Substitutions in an antibody Fv against a DUF721 domain-containing protein

The target was a DUF721 domain-containing protein from a Candidatus Saccharibacteria bacterium, possibly one domain of a longer chain. The site comprised a loop running into a helix, together with a neighboring strand.

The target sequence was: MQSLQDIMGNRNFDEPVEVTVIKDFVRKQFQMDVGVYLQTHSITITTPSSGLAGSLRPLLHKLKKELKTEKKLFIRIG

The starting antibody Fv was: VH: EVQLVESGGGLVQPGGSLRLSCAASGFTLRDYTMHWVRQAPGKGLEWVASINVKSDWFYYADSVKGRFTISADTSKNTAYLQMNSLRAEDTAVYYCARQEKGSFAYWGQGTLVTVSS VL: DIQMTQSPSSLSASVGDRVTITCRASQRDTRNLRVAWYQQKPGKAPKLLIYSDDKLQSGVPSRFSGSRSGTDFTLTISSLQPEDFATYYCQQIGRTSPITFGQGTKVEIK

Predicted structure:
């Protein structure tokens, strides 16, 4: 049985929270994966799918609320 | 044995470009968060960029945004830092490091980048 | 962004002295913040001493310890040895902030 401390420690430090929230959001809504580029004042979500990019764009306001962030959100195909 | 070996440093003029390499051995690079950290002569440590190939995310310090690109080639077990539009303040020893339990337990020996006329 | 203000910037000490170095986080809520401590000698890469605030890295002597109180994070060397004269850096890794380092503390022989 894995210790609870190992599980919590690993999750707490291995991934920026923005990455977790974005990937969970896209997976729940579209069952797809995206890439994430983080910078101090912006976040760019990347996908090779123009269909996903188009479907995600009108939802960015909802995603920004879930992130609780002041960073600007962008989508890039590629 | 975990090893990280940086290469690609050298002397370059302002506005120039360099690509640094971090060759990893003893572990599979795609499974770990990898970092570039730099240290200007006589100065402290500055985090530059991070990559996690498996989880497909990238993070950049504000000081290098738009100029530097972190990447990896998993077939070569190597991370890269593409540095464009270099400035004098980019002069530093550049280290790569592997994250473990939130900290940088493994470091390379560094490669020197000098940006000078 | 979370700034880590490290103090003192330098200190002189003798072998056997107890040495304390402090980093203060600029953010009051530190629940998602952890601190690591590194030792660096001239011409060498940093060496991890303490991770996750107070956990000793494998192979590091037990005279090194870490602690936290509020926004203050402390590295203590209980009995300074000749090989401990070096520069020490704190580092924070916060899930909501870029990674930042303190500016360093140089420990010199008195």

All structures were predicted, and each outcome came from a computed score of the interface, with nothing measured. Numbering was sequential along each chain, with VH and VL marking the antibody's residues.

At the start, VH Asp56, Phe58 and Tyr60 made backbone hydrogen bonds with the target strand at Val36 and Leu38. VH Trp57 lay against target Glu15, Pro16, Val19 and Val36, while CDR-H3 and the VL loops met the target from Phe13 to Thr20.

The first candidate, VL Arg95 to Gly in CDR-L3, was computed to be unfavorable. Arginine had hydrogen bonded to target Thr20 and the Glu15 backbone, and paired its own backbone with Val17. Glycine held no lasting contact. Removing a positive charge near target Arg11 and gaining hydrogen bonds elsewhere apparently did not compensate.

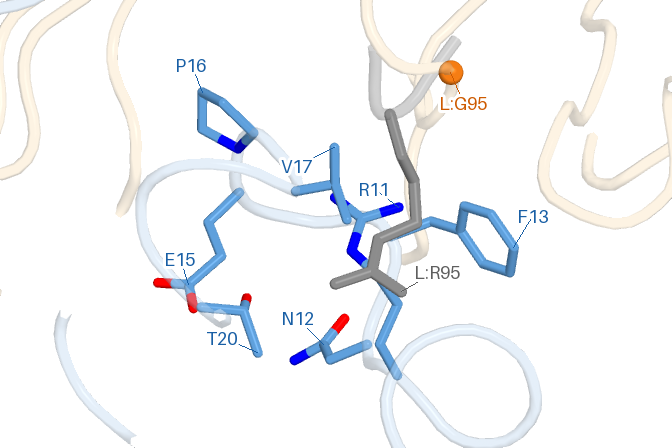
VL Arg95 to Gly is shown with the old side chain in gray, the new residue in orange, and target residues including Glu15, Val17 and Thr20 in blue. The close-ups each come from a single predicted structure, whose polar contacts are dashed; some don't hold up in repeat predictions, and the text doesn't count them.

VH Asp56 to Ile together with VH Phe58 to Tyr, both in CDR-H2, was superior by the score. As before, the two positions rested on target Gly35 and Tyr37, respectively, and bonded to the strand's backbone. Isoleucine favors strand geometry more than aspartate does, which may have helped, but neither substitution was tested alone. This became the best design so far.

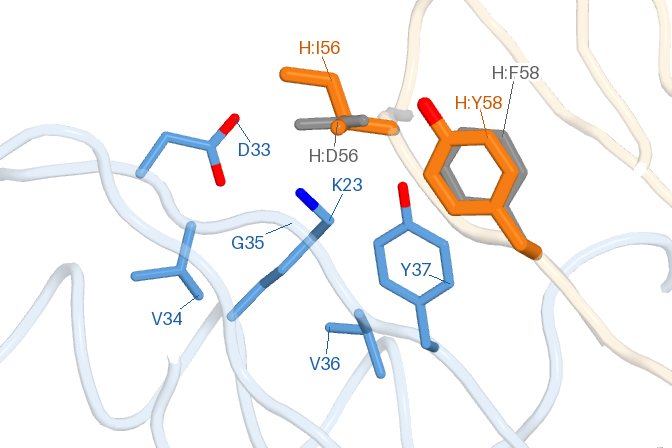
VH Asp56 to Ile and Phe58 to Tyr are shown beside target Gly35, Val36 and Tyr37.

On that design, VL Arg34 to His in CDR-L1 left the score essentially unchanged. Arginine's contact with target Phe13 disappeared, and target Asp14 traded a hydrogen bond with VH Gln99 for one with VH Thr33. Gains and losses may have balanced, and arginine stayed.

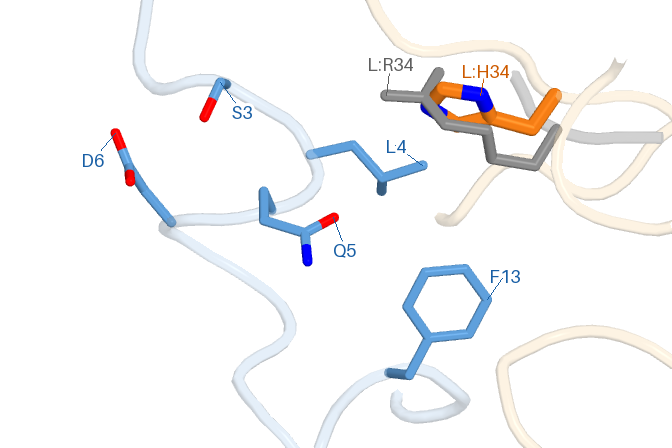
VL Arg34 to His is shown with target Phe13 and Ser3 through Asp6.

Combining VH Ile56 to Val with VH Tyr59 to Phe gave an inferior score. Valine kept isoleucine's contacts, and phenylalanine, like tyrosine, lay against target Pro16 and Leu38. The contacts did not explain the decline or show which substitution caused it.

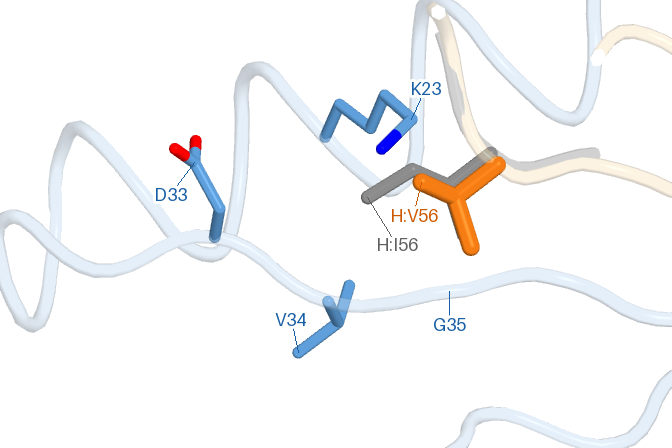
VH Ile56 to Val is shown near target Lys23, Val34 and Gly35.

VH Tyr59 to Gln was computed to be neutral and was not kept. Glutamine still touched target Leu38 but lost Pro16, suggesting that the ring was dispensable in the design as it then stood.

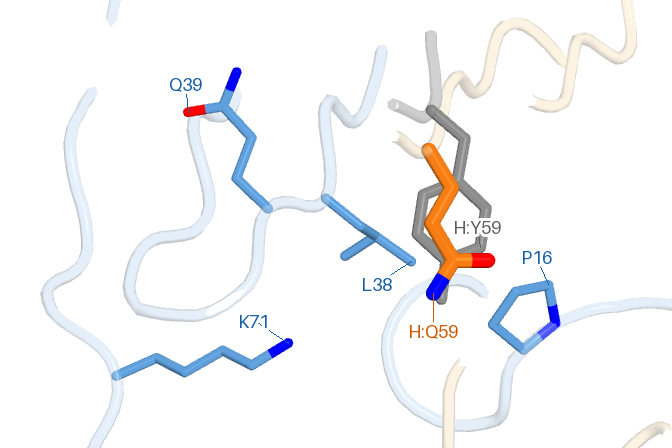
VH Tyr59 to Gln appears with target Pro16, Leu38, Gln39 and Lys71.

With VL Ser52 to Ala in CDR-L2, the score stayed about level. Neither residue engaged the target consistently, so the hydroxyl probably mattered little, and serine remained.

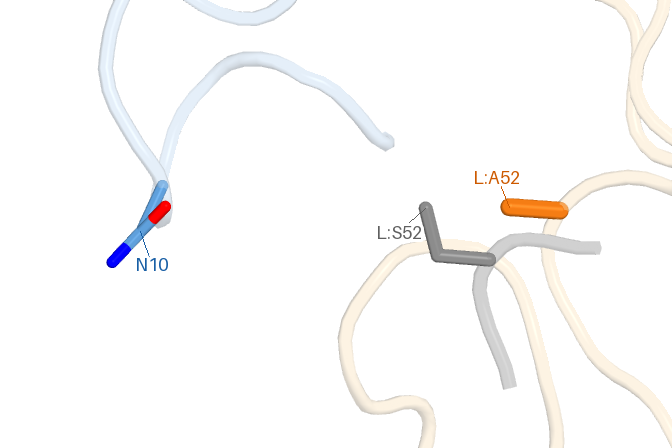
VL Ser52 to Ala appears with target Asn10.

The candidate carrying VL Ser97 to Tyr in CDR-L3 was computed to be favorable. Serine had made no stable contact, whereas tyrosine lay against target Pro16 and hydrogen bonded to the Asp14 backbone. Aromatic rings sit well on proline, and the longer side chain plausibly bridged a gap. Elsewhere, VH Thr33 gained a hydrogen bond to target Asp14, and VH Tyr59 gained one to target Glu18. The substitution joined the best design so far.

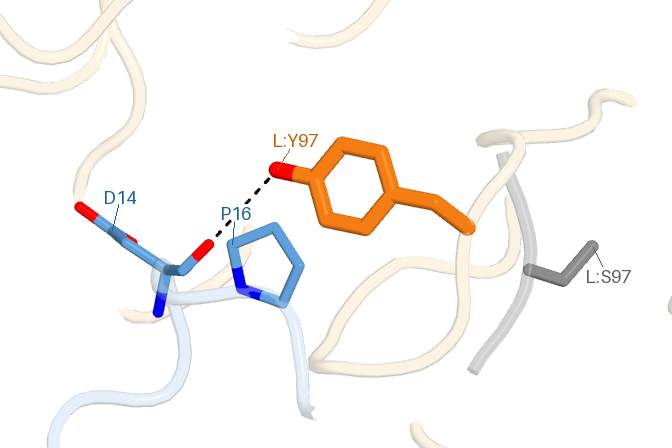
VL Ser97 to Tyr is shown beside target Asp14 and Pro16.

Against this design, VH Tyr58 to Leu was inferior by the score. Leucine preserved the backbone bonds to target Val36 and Leu38 and still touched Tyr37. No lost contact accounted for the result, although a flat ring may have fitted the target's tyrosine better than a branched side chain.

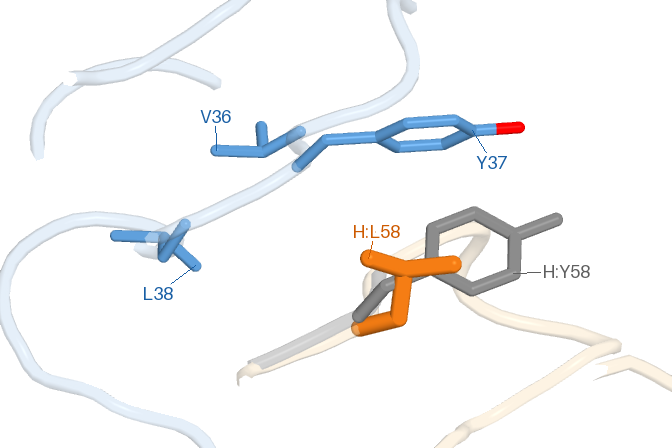
VH Tyr58 to Leu is shown alongside target Val36, Tyr37 and Leu38.

VH Tyr59 to Asn was computed to be strongly unfavorable. By now the tyrosine touched target Pro16, Glu18 and Leu38 and hydrogen bonded to Glu18 and Lys71; asparagine reached only Leu38. VH Trp57 also lost contact with target Val36, and VH Tyr60 lost its backbone bond to target Leu38. The contrast with glutamine could have reflected either asparagine's shorter reach or the larger role the tyrosine had since acquired.

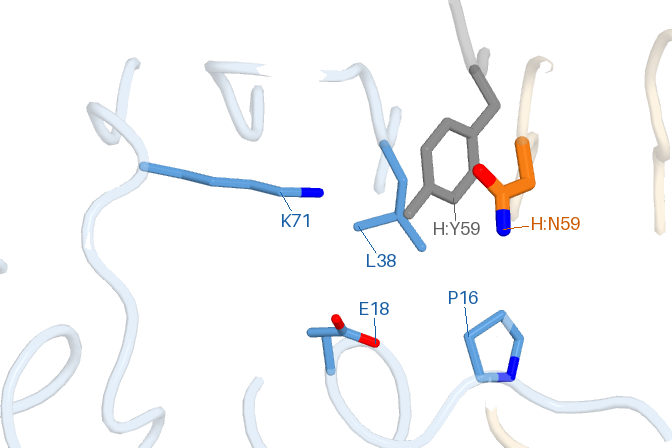
VH Tyr59 to Asn appears among target Pro16, Glu18, Leu38 and Lys71.

Changing VH Thr33 to Ile in CDR-H1 made no appreciable difference to the score. Isoleucine still touched target Asp14, but the threonine's hydrogen bond to it vanished, as did that of VL Tyr97. These bonds therefore seemed not to be decisive. Threonine was retained.

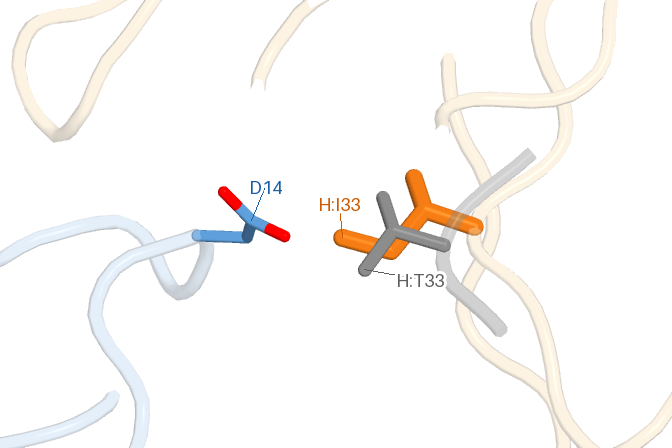
VH Thr33 to Ile is shown next to target Asp14.

VL Arg95 to Trp scored as markedly inferior. Tryptophan kept the backbone pairing and contact with target Val17, but gave up arginine's contact with Phe13 and its hydrogen bonds to Glu15 and Thr20. VH Thr33 and VL Tyr97 also lost their bonds to target Asp14, so the rigid, bulky ring may have disturbed the fit along the loop.

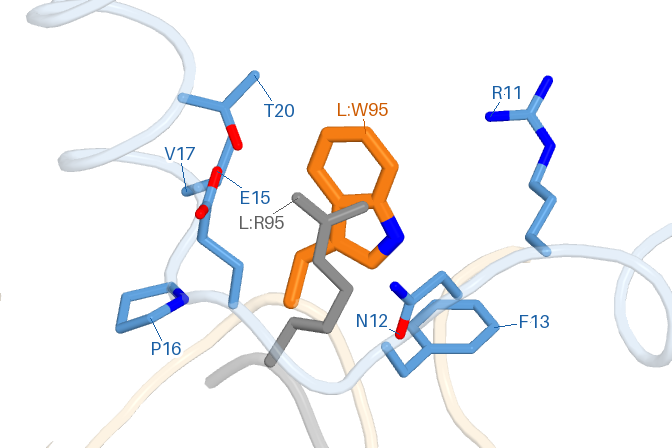
VL Arg95 to Trp is shown with target Phe13, Glu15, Val17 and Thr20.

For VL Arg95 to Ile, the computed effect was unfavorable. Isoleucine likewise held target Val17 while losing Phe13, Glu15 and Thr20, and the same neighboring bonds to Asp14 went missing. Taken with glycine and tryptophan, this suggested that the position depended on arginine's long, flexible, hydrogen-bonding side chain.

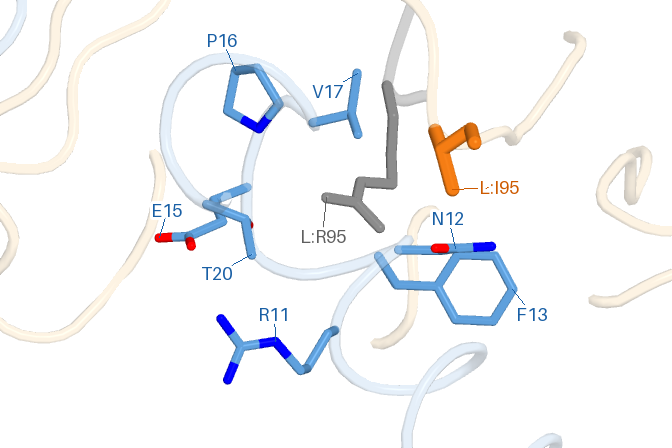
VL Arg95 to Ile appears with target Phe13, Glu15, Val17 and Thr20.

A candidate pairing VH Tyr59 to His with VH Gly102 to Pro in CDR-H3 was inferior by the score. Histidine stayed against target Pro16 and Leu38 and bonded to the Leu38 backbone, but no longer reached Glu18 or Lys71. Proline met target Phe13, where glycine had only grazed Asp14. Losing the tyrosine's hydrogen bonds was a plausible cause, though proline could also have contributed.

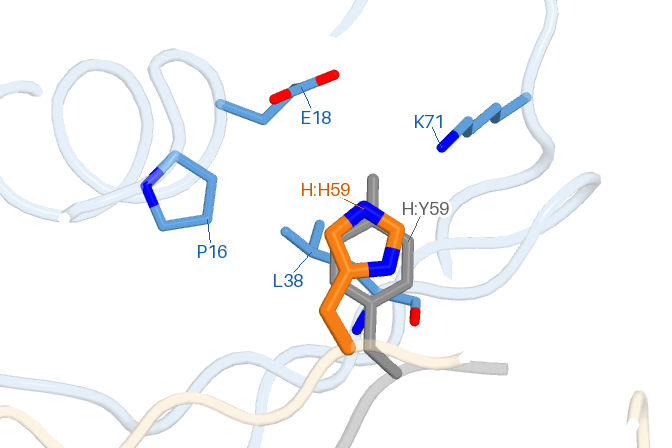
VH Tyr59 to His is shown among target Pro16, Glu18, Leu38 and Lys71.

Shortening VH Gln99 to Asn in CDR-H3 was computed to be favorable. Asparagine stayed against target Asp14 without glutamine's hydrogen bond. Meanwhile VH Lys101 settled on target Phe13, and VL Arg95 shifted its packing from target Val17 to Asp14 and Glu15. The smaller residue may have let its neighbors fit the loop more closely. This became the best design so far.

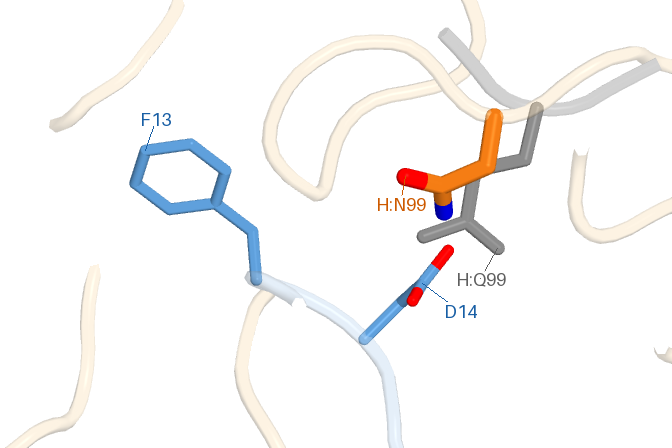
VH Gln99 to Asn is shown beside target Phe13 and Asp14.

VL Gly94 to Phe in CDR-L3 gave a far inferior score. Glycine had lightly brushed target Phe13 and Asp14, whereas phenylalanine lay against Met8. Despite some new contacts elsewhere, hydrogen bonds were lost from VH Thr33 to target Asp14 and from VH Asp62 to target Thr40. Such scattered changes suggested that the added bulk had shifted the whole interface.

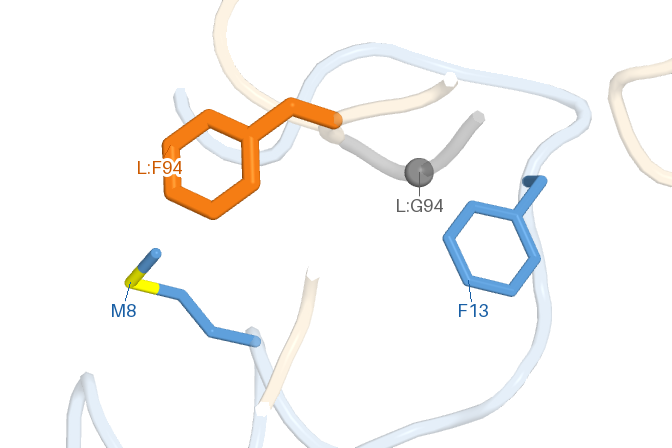
VL Gly94 to Phe appears with target Met8 and Phe13.

The best design overall carried VH Asp56 to Ile, Phe58 to Tyr and Gln99 to Asn, plus VL Ser97 to Tyr. It was far superior to the start by the score, and its interface was predicted with confidence.

Its sequence was: VH: EVQLVESGGGLVQPGGSLRLSCAASGFTLRDYTMHWVRQAPGKGLEWVASINVKSIWYYYADSVKGRFTISADTSKNTAYLQMNSLRAEDTAVYYCARNEKGSFAYWGQGTLVTVSS VL: DIQMTQSPSSLSASVGDRVTITCRASQRDTRNLRVAWYQQKPGKAPKLLIYSDDKLQSGVPSRFSGSRSGTDFTLTISSLQPEDFATYYCQQIGRTYPITFGQGTKVEIK

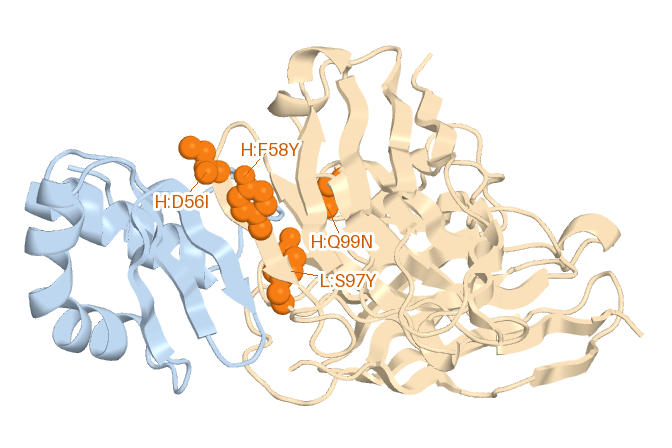
The whole final complex is shown with the target in pale blue, the antibody in pale orange, and the side chains that differ from the start as orange spheres.

The predictions favored a binder that paired its backbone with target Val36 and Leu38 through VH positions 56, 58 and 60. They preferred VH Ile56 and Tyr58 as a pair, and VH Tyr59 with a hydroxyl able to reach target Glu18 and Lys71. VH Trp57 spanned the target's loop and strand, although it was never varied.

Along the target from Phe13 to Thr20, the predictions favored a long hydrogen bond donor in VL Arg95, an aromatic VL Tyr97 against target Pro16, and a compact VH Asn99. They disfavored a bulky ring at VL position 94, glycine or hydrophobic residues at VL position 95, leucine at VH position 58, and shorter side chains at VH position 59 once its tyrosine had found polar partners.